# Side-chain swaps in an antibody Fv against a Sulfolobus hydrolase

Target, oxidized purine nucleoside triphosphate hydrolase from Sulfolobus: MYTCITLVLNKDKILMIYKKRGLGRGLFSFPGGKVEHGENGKECAIRELKEETMLIAKEVECAGKILFKVDGEDAETMEVYIVRKFEGIPMETDEAIPIWVNIDEIPYDKMWEDDKHWVPLVIEGRKIECEFYFSNNWEKFDGGSCIFK

Starting Fv: VH: DVQLQESGPSLVKPSQTLSLTCSVTGDSISEGGWSWIRKFPGNRLEYMGYVRARGKPYYNPSLKSRISITRDTSKNQYYLDLNSVTTEDTATYYCANLLSEYWGQGTLVTVSA VL: DIVLTQSPATLSVTPGNSVSLSCRASQSVQGFLHWYQQKSHESPRLLIKAASSRNSGIPSRFSGSGSGTDFTLSINSVETEDFGMYFCQQFKSSPDTFGGGTKLEIK

A model of the two together, with the target as the first chain:
């Protein structure tokens, strides 16, 4: 499965979403979702950002990718994007409540467990390639590693 | 029409384990997050913890060595175990989704010798 | 832990009048605050999500405002079914905490 995720940065703040629907509903995350038939990861990032927050990305930078392995098998490849230039004001949608969060106050304990291992690297401007491992059908996080520049 | 329903004993003796079940209909517990909250006599609410689709459960640090939240996705149920209870654990226990949109009706559990 | 202080503890109002309920956090919770109503013998009912987002099915006379440390729940033209307890909850910093509540009662 291929997915996209977008970190929208504005000075010392990052745009997060309080998810209202889907697998991660009730958690904090970033705009993103499944890559649809006939689109690439960048197109996914632009579409999902608009659908979830009403923002229109003006410049989209690839920040890397993450492979998730579950019980020894490849389960998801997530492409990571950064947006620093956009049009509009974030607005609540049926999918999410967008919230600007200070970068030093990101609520990692209310997010997916892997996020604390890669999000800071991307915020620092690193381009990453990460692998993360889960077992027991996603229930147990077994760690992972990132290569970065 | 998501519905949550607590079930379990209404009376537990001190030092025993309090075990509750939350049965969920209209939504899948394999997605999102699922929490336990309790209300003490005197209207004080305490957030106990939650389980989520991926990763380990979150537990309130005040309860961390006593609490366990687990799930059985085949039954669409999740569970609270609270070990070594005292009379101070007497409360109404609620299950709720992590978004807090849907709550069970609550079940009063009295801890008494 | 983040302490939420709700004021007043009890608020008496004649139906038709408007009220404001206060929730103050001991440190910034930014916008990560929910408001609940709880009537006698009922479960909590989520009113306002994330400081200002009205939950589905909640009448428009309820609104939330504030950010950081100071939050307000406003009820315009209180109706008889609005009497009961009101709680705020912060969900920014673990553990999540609740305020002590405000009882809204008929004057």
């Amino acid at each position: 499965m291929y997915t996209c995720i977008t970190l929208v940065l504005n000075k010392d703040k990052i745009l997060m979403i309080y998810k209202k629907r889907g697998l991660g509903r009730g958690l904090f995350s970033f705009p993103g979702g499944k890559v649809e038939h006939g689109e690439n990861g960048k197109e996914c990032a632009i579409r999902e950002l608009k659908e979830e927050t009403m923002l229109i990305a003006k410049e989209v930078e690839c920040a890397g990718k993450i492979l998730f392995k579950v019980d020894g098998e490849d389960a998801e490849t997530m492409e990571v994007y950064i947006v620093r230039k956009f049009e509009g004001i974030p607005m609540e949608t049926d999918e999410a409540i967008p919230i600007w969060v200070n970068i030093d106050e990101i609520p990692y304990d209310k997010m997916w467990e892997d996020d604390k291992h890669w999000v800071p690297l991307v915020i620092e401007g690193r381009k990453i390639e990460c692998e993360f491992y889960f077992s027991n059908n996603w229930e147990k996080f077994d760690g992972g590693s990132c290569i970065f520049k | 029409d998501v519905q949550l329903q607590e079930s379990g004993p209404s009376l537990v003796k001190p030092s025993q384990t309090l075990s509750l079940t939350c049965s969920v209909t209209g939504d899948s517990i394999s997605e999102g997050g699922w929490s336990w909250i309790r209300k003490f006599p005197g209207n004080r609410l305490e957030y106990m913890g939650y389980v989520r689709a991926r990763g380990k459960p979150y537990y309130n640090p005040s309860l961390k060595s006593r609490i366990s939240i687990t799930r059985d996705t085949s039954k669409n149920q999740y569970y609270l175990d609270l070990n070594s209870v005292t009379t101070e654990d007497t409360a109404t226990y609620y299950c709720a989704n992590l978004l807090s949109e849907y709550w069970g009706q609550g079940t009063l559990v009295t801890v008494s010798a | 832990d983040i302490v939420l202080t709700q004021s007043p503890a009890t608020l008496s109002v004649t139906p038709g009048n408007s009220v404001s309920l206060s929730c103050r956090a001991s440190q910034s919770v930014q916008g990560f605050l929910h408001w609940y109503q709880q009537k006698s013998h009922e479960s909590p009912r989520l009113l306002i999500k994330a400081a200002s987002s009205r939950n589905s099915g909640i009448p428009s006379r309820f609104s939330g405002s504030g950010s950081g440390t100071d939050f307000t729940l406003s009820i315009n033209s209180v109706e008889t079914e609005d009497f009961g307890m009101y709680f705020c909850q912060q969900f920014k910093s673990s553990p999540d905490t609740f305020g002590g509540g405000t009882k809204l009662e008929i004057k």

The site spanned several strands and loops. The heavy chain (HC) covered the target's Leu23 to Leu27, Trp112, Trp138 and nearby acidic residues. The light chain (LC) met strand residues Tyr18, Phe28, Ile97, Ile99 and Val101, and reached Glu105, Asp109 and Lys110 in a loop.

Antibody residues are marked HC or LC, unmarked residues belong to the target, and numbering is sequential along each chain. All structures and binding changes came from a computational model, and none was measured. Each candidate was made from the running best and compared with it.

## 1. HC R54Y/L98F

Predicted affinity decreased sharply, and the model could not place the Fv reliably. In CDR-H2, HC Arg54 had lain against Leu23, Trp112 and Trp138 while forming a salt bridge with Glu76, which tyrosine cannot do. In CDR-H3, HC Leu98 had rested on Gly26 and Leu27, where a ring may be too bulky. Either swap could have been responsible.

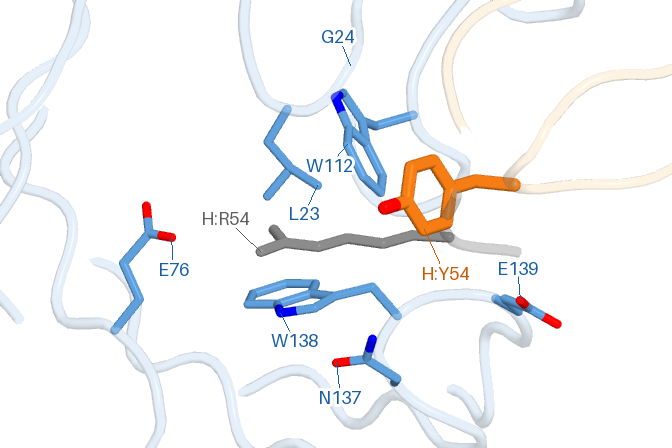
HC R54Y near Leu23, Glu76, Trp112 and Trp138, with the old side chain gray, the new one orange and target residues blue. Throughout, dashed lines are the polar contacts of just the one model drawn; the text follows the consensus of the predictions, so the two can differ.

## 2. HC L98Y with LC D96Q

This candidate was expected to be a much weaker binder. Tyrosine enlarged the side chain facing Gly26 and Leu27, while glutamine removed the charge that paired LC Asp96, in CDR-L3, with Lys110. No dependable structure emerged, so crowding and lost attraction remained only possible causes.

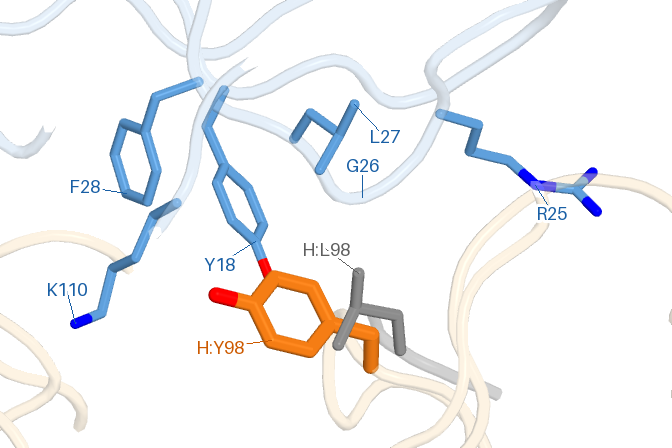
HC L98Y beside Gly26, Leu27 and Phe28.

## 3. HC G55R/K56N

The pair was predicted to be very harmful, and left the binding orientation uncertain. HC Gly55 had hydrogen-bonded backbone to backbone with Trp138 and Glu139, and HC Lys56 had touched Glu113 and formed a backbone hydrogen bond with it. Adding a long side chain and moving the positive charge may have unsettled this stretch of CDR-H2.

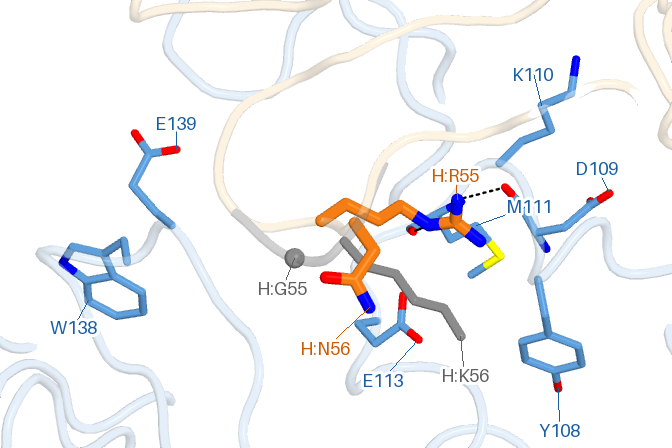
HC G55R/K56N near Glu113, Trp138 and Glu139.

## 4. HC G55R/L98Y

By the model, this Fv was far less likely to bind, and its placement was unreliable. Both swaps added bulk close to the target's backbone, at Trp138 and Gly26 respectively. Each had already appeared in a large predicted loss, but never alone, so their effects could not be separated.

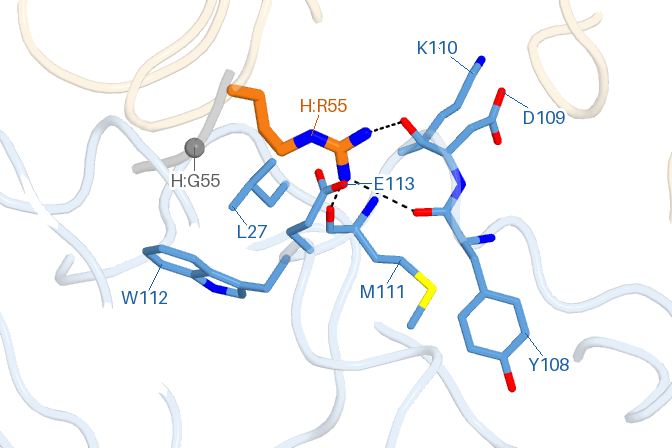
HC G55R with Leu27, Met111, Trp112 and Glu113.

## 5. LC F32M/F91L

Predicted affinity increased, and this became the running best. In CDR-L1, LC Met32 kept the contact with Phe28 but traded Ile99 and Val101 for Pro107. In CDR-L3, LC Leu91 also stayed on Phe28, losing the Tyr18 contact and a backbone hydrogen bond to Lys110. HC Tyr50 lost touch with Lys110 too.

These contacts did not explain the gain. Perhaps aliphatic side chains fitted around Phe28 more comfortably than the neighboring rings had.

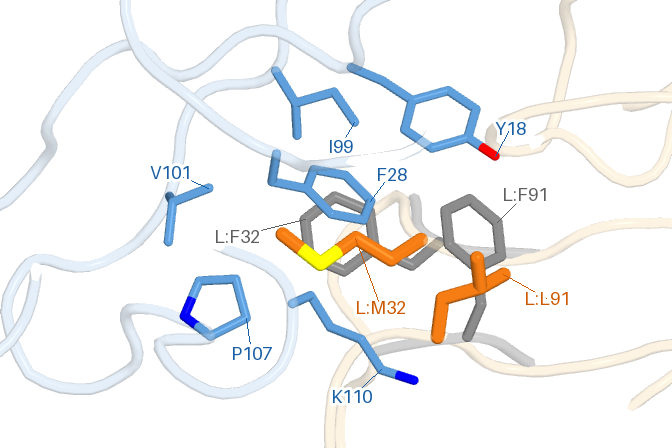
LC F32M/F91L around Tyr18, Phe28, Ile99 and Pro107.

## 6. HC R52K/R54K

These CDR-H2 swaps were predicted to be harmless but no improvement, and were not kept. HC Lys52 stayed on Leu27 and reached Trp112, giving up arginine's hydrogen bond to the Met111 backbone. HC Lys54 preserved the Glu76 salt bridge and lay against Leu23, Trp112 and Trp138. Lysine evidently offered a similar mix of hydrocarbon stem and positive tip.

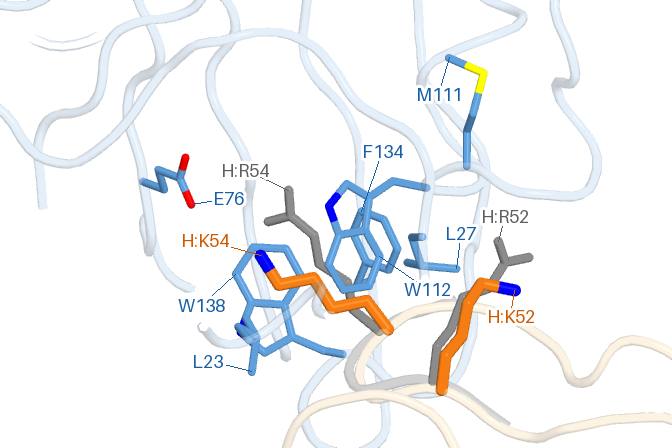
HC R52K/R54K among Leu27, Glu76, Trp112 and Trp138.

## 7. HC G55Y

Predicted affinity was about unchanged, so the running best stayed. HC Tyr55 exchanged the backbone bond with Trp138 for contact with Trp112 and a hydrogen bond to the Met111 backbone. HC Arg52 gained bonds to the Leu23 and Arg25 backbones, while HC Glu31 and HC Gly32 lost their hold on that loop. Gains and losses apparently balanced, so bulk at HC 55 could not by itself explain the arginine results.

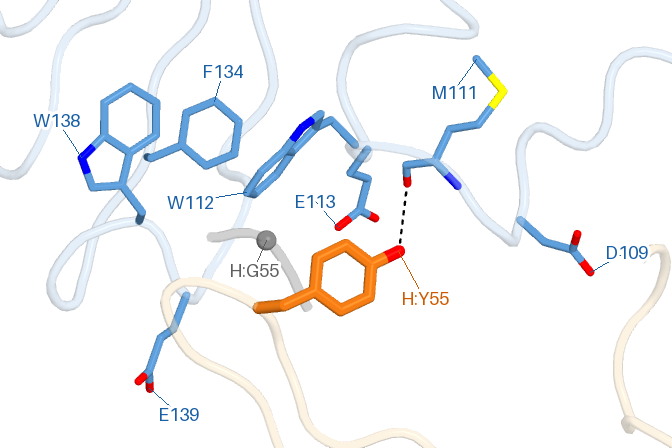
HC G55Y near Met111, Trp112 and Trp138.

## 8. HC G32D/L98E

The result was a large predicted loss, with no trustworthy arrangement of the complex. HC Gly32, in CDR-H1, had shared a backbone hydrogen bond with Leu23, and HC Leu98 had covered Gly26 and Leu27. Although Arg25 was nearby, putting carboxylates against backbone and nonpolar surface probably cost more in lost hydration than it returned.

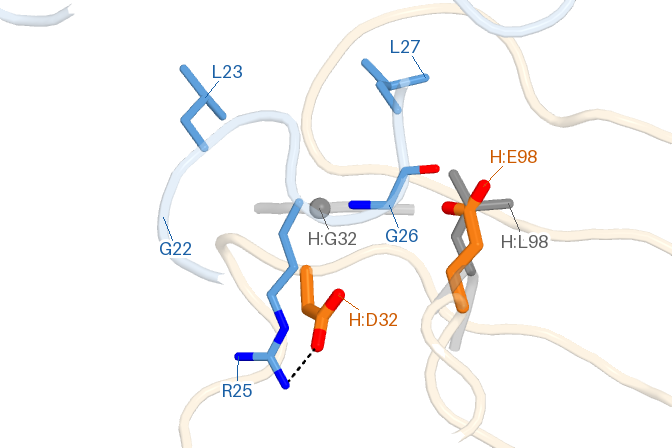
HC G32D/L98E along Leu23, Arg25, Gly26 and Leu27.

## 9. LC G31S

The model expected essentially the same affinity, and the swap was dropped. Glycine and serine both only grazed Ile99, so the small hydroxyl seemed to find nothing useful to do at this CDR-L1 position.

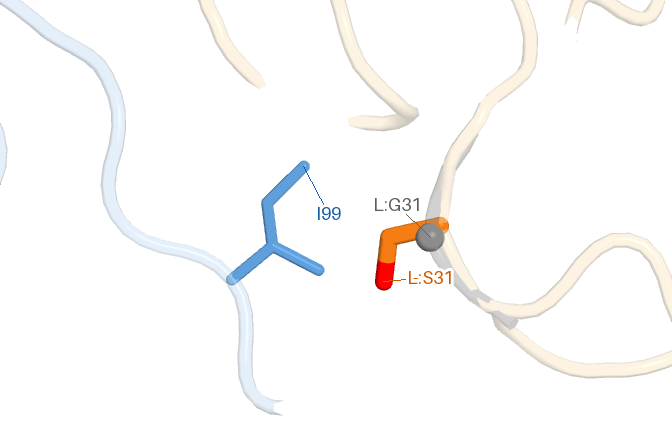
LC G31S next to Ile99.

## 10. LC Q30Y

This Fv was expected to be a stronger binder and became the running best. LC Gln30 had touched Val101 and hydrogen-bonded to the Asn102 backbone. LC Tyr30 lay across Val101, Asn102 and Glu105, hydrogen-bonding to the latter two, and LC Met32 picked up Ile99.

As a lone swap, it could take the credit. A broad ring with a polar tip likely suited this partly hydrophobic, partly polar patch.

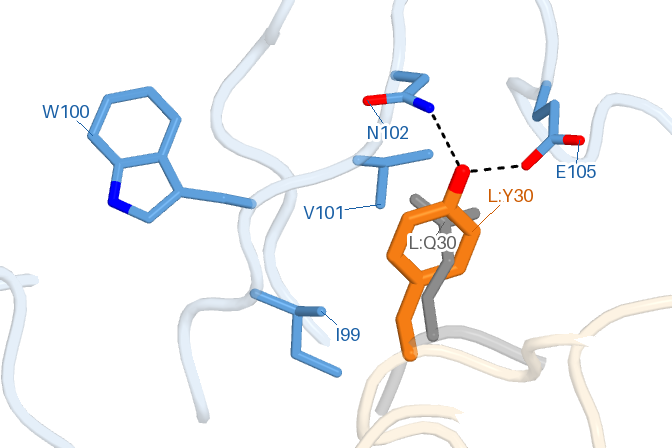
LC Q30Y beside Val101, Asn102 and Glu105.

## 11. HC Y50W/R54Q

Predicted affinity fell steeply. HC Tyr50 had touched Leu27 and hydrogen-bonded to the Asp109 backbone, whereas tryptophan merely rested against Asp109. HC Gln54 left Glu76, Leu23 and Trp138, settling among Trp112, Glu113 and Phe134. HC Glu31 and HC Gly32 also released Leu23 and Arg25. New contacts, including a salt bridge from HC Arg52 to Glu113, apparently did not compensate.

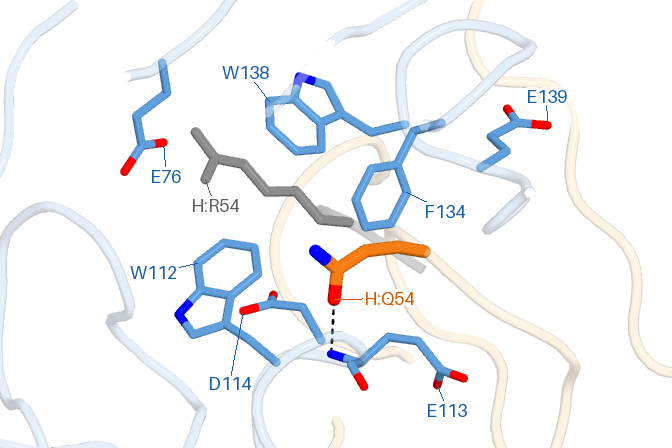
HC R54Q with Glu76, Trp112, Glu113 and Phe134.

## 12. HC A53F/R54F

The model rated this candidate much less likely to bind. HC Phe53 kept alanine's contact with Leu23 but lost Trp112. HC Phe54 met Leu27, Trp112 and Glu139, with no charge for Glu76. HC Tyr50, HC Arg52 and HC Gly55 all lost hydrogen bonds to the target's backbone, suggesting that the adjacent rings had displaced CDR-H2.

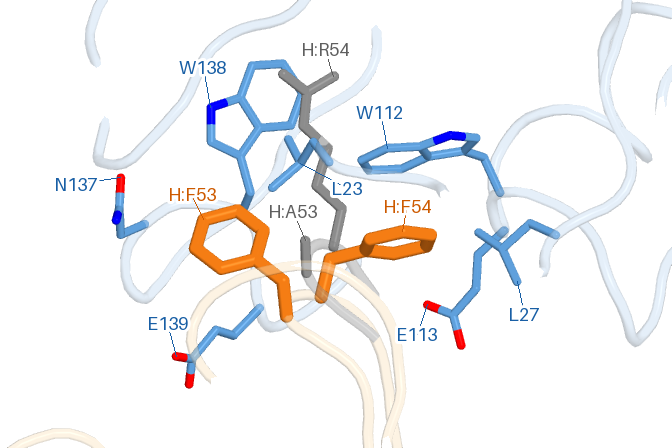
HC A53F/R54F near Leu23, Leu27, Trp112 and Glu139.

## 13. HC R54I with LC L91Q

Together these were predicted to be strongly harmful, and no convincing complex was obtained. Isoleucine is short, branched and unable to pair with Glu76, while glutamine put a polar amide where LC Leu91 had touched Phe28. Either mismatch was a plausible cause.

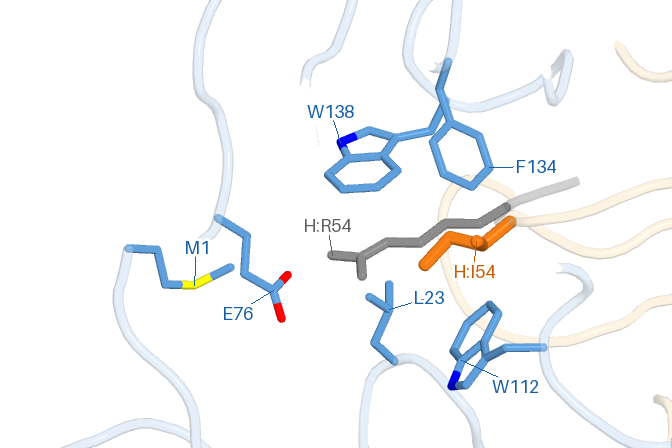
HC R54I, laid onto the earlier design's pose, near Leu23, Glu76, Trp112 and Trp138.

## 14. HC K56Y with LC K92R

A much weaker binder was predicted. HC Tyr56 kept lysine's interactions with Glu113, added Lys140 and removed a positive charge near Lys116. In CDR-L3, LC Arg92 retained the Glu105 salt bridge and added a hydrogen bond to that residue's backbone. These seemingly favorable contacts did not account for the loss.

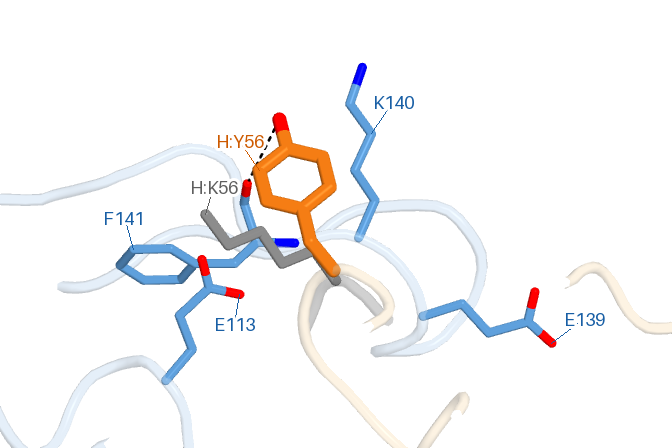
HC K56Y beside Glu113 and Lys140.

## 15. HC R52S with LC D96L

Predicted affinity dropped heavily, and the docking was uncertain. Serine lacked the reach that had let HC Arg52 touch Leu27 and bond to the Met111 backbone. Leucine removed the salt bridge to Lys110, as glutamine had in candidate 2. That hinted at a need for LC Asp96, though it was never changed alone.

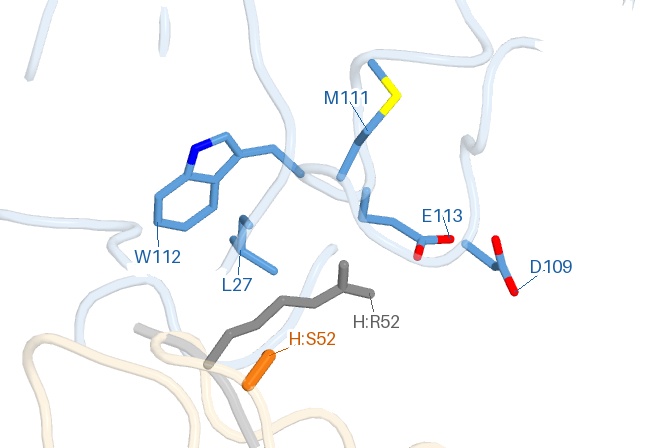
HC R52S near Leu27 and Met111.

## 16. HC R52K with LC S94N

This combination brought a predicted gain and became the running best. HC Lys52 kept Leu27 but lost the Met111 hydrogen bond, and in CDR-L3, LC Asn94 only brushed Asp109, which serine had contacted more fully. Elsewhere, HC Tyr58 settled against Asp109 and Lys110, while LC Lys92 lost its Glu105 salt bridge.

The benefit may have come indirectly, through HC Tyr58. HC R52K had also been part of neutral candidate 6, and neither swap could be credited individually.

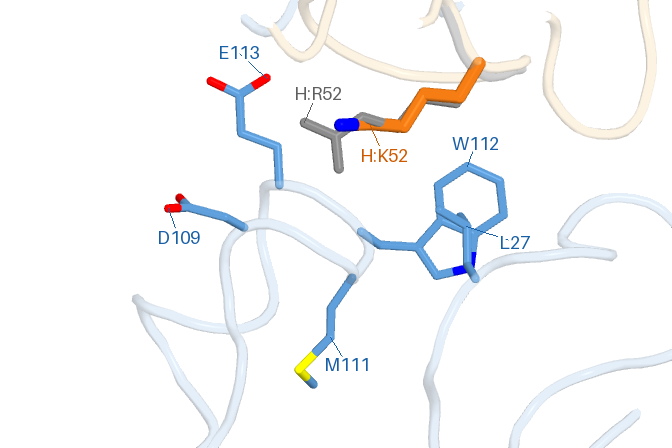
HC R52K with Leu27, Asp109 and Met111.

## 17. LC G31A/K92L

By the model, binding became far less likely. LC Ala31 made firmer contact with Ile99, and LC Leu92 rested on Pro107, replacing lysine's glancing contacts with Glu105, Pro107 and Lys110. Across the interface, HC Lys52 gained a salt bridge to Glu113, but HC Glu31 and HC Gly32 let go of Leu23 and Arg25. The Fv may have shifted, although losing those same contacts had been tolerated in candidate 7.

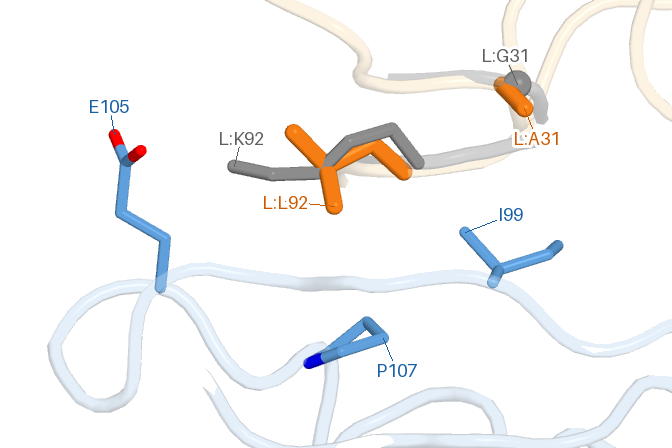
LC G31A/K92L near Ile99, Glu105 and Pro107.

## The final design and what this target wants

Candidate 16 was the best overall, carrying HC R52K and LC Q30Y/F32M/F91L/S94N. Its predicted affinity was far above that of the start, and its interface was modelled with confidence.

Final Fv: VH: DVQLQESGPSLVKPSQTLSLTCSVTGDSISEGGWSWIRKFPGNRLEYMGYVKARGKPYYNPSLKSRISITRDTSKNQYYLDLNSVTTEDTATYYCANLLSEYWGQGTLVTVSA VL: DIVLTQSPATLSVTPGNSVSLSCRASQSVYGMLHWYQQKSHESPRLLIKAASSRNSGIPSRFSGSGSGTDFTLSINSVETEDFGMYFCQQLKSNPDTFGGGTKLEIK

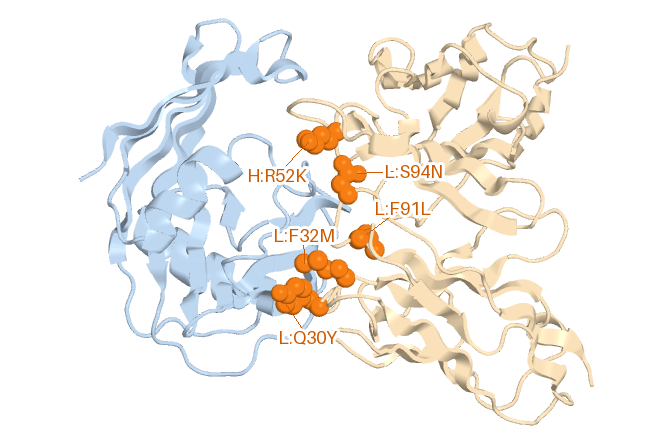
The whole final complex, with the target pale blue, the Fv pale orange and side chains that differ from the start as orange spheres.

On the light chain, the predictions favored tyrosine at LC 30, spanning Val101, Asn102 and Glu105, and the aliphatic pair LC Met32 and LC Leu91 around Phe28. They also supported keeping an acid at LC 96 opposite Lys110.

On the heavy chain, they favored a long, positive side chain at HC 54, able to lie along Trp112 and Trp138 and reach Glu76. Arginine or lysine also suited HC 52, over Leu27. HC Tyr50 and HC Tyr58 lined the Asp109 loop, while HC Leu98 and HC Leu99 covered the stretch around Gly26. HC Asp27 and HC Glu31 paired with Arg25, and HC Arg71 with Glu139, though these were never swapped.

The predictions argued against uncharged residues at HC 54 or LC 96, rings or an acid at HC 98, and replacing HC Lys56 or LC Lys92. All of those warnings came from paired swaps, so they apply most firmly to the combinations tried. Overall, the model favored preserving charge pairs and refining the fit around Phe28 and Val101, and extra contacts alone were a poor guide to predicted affinity.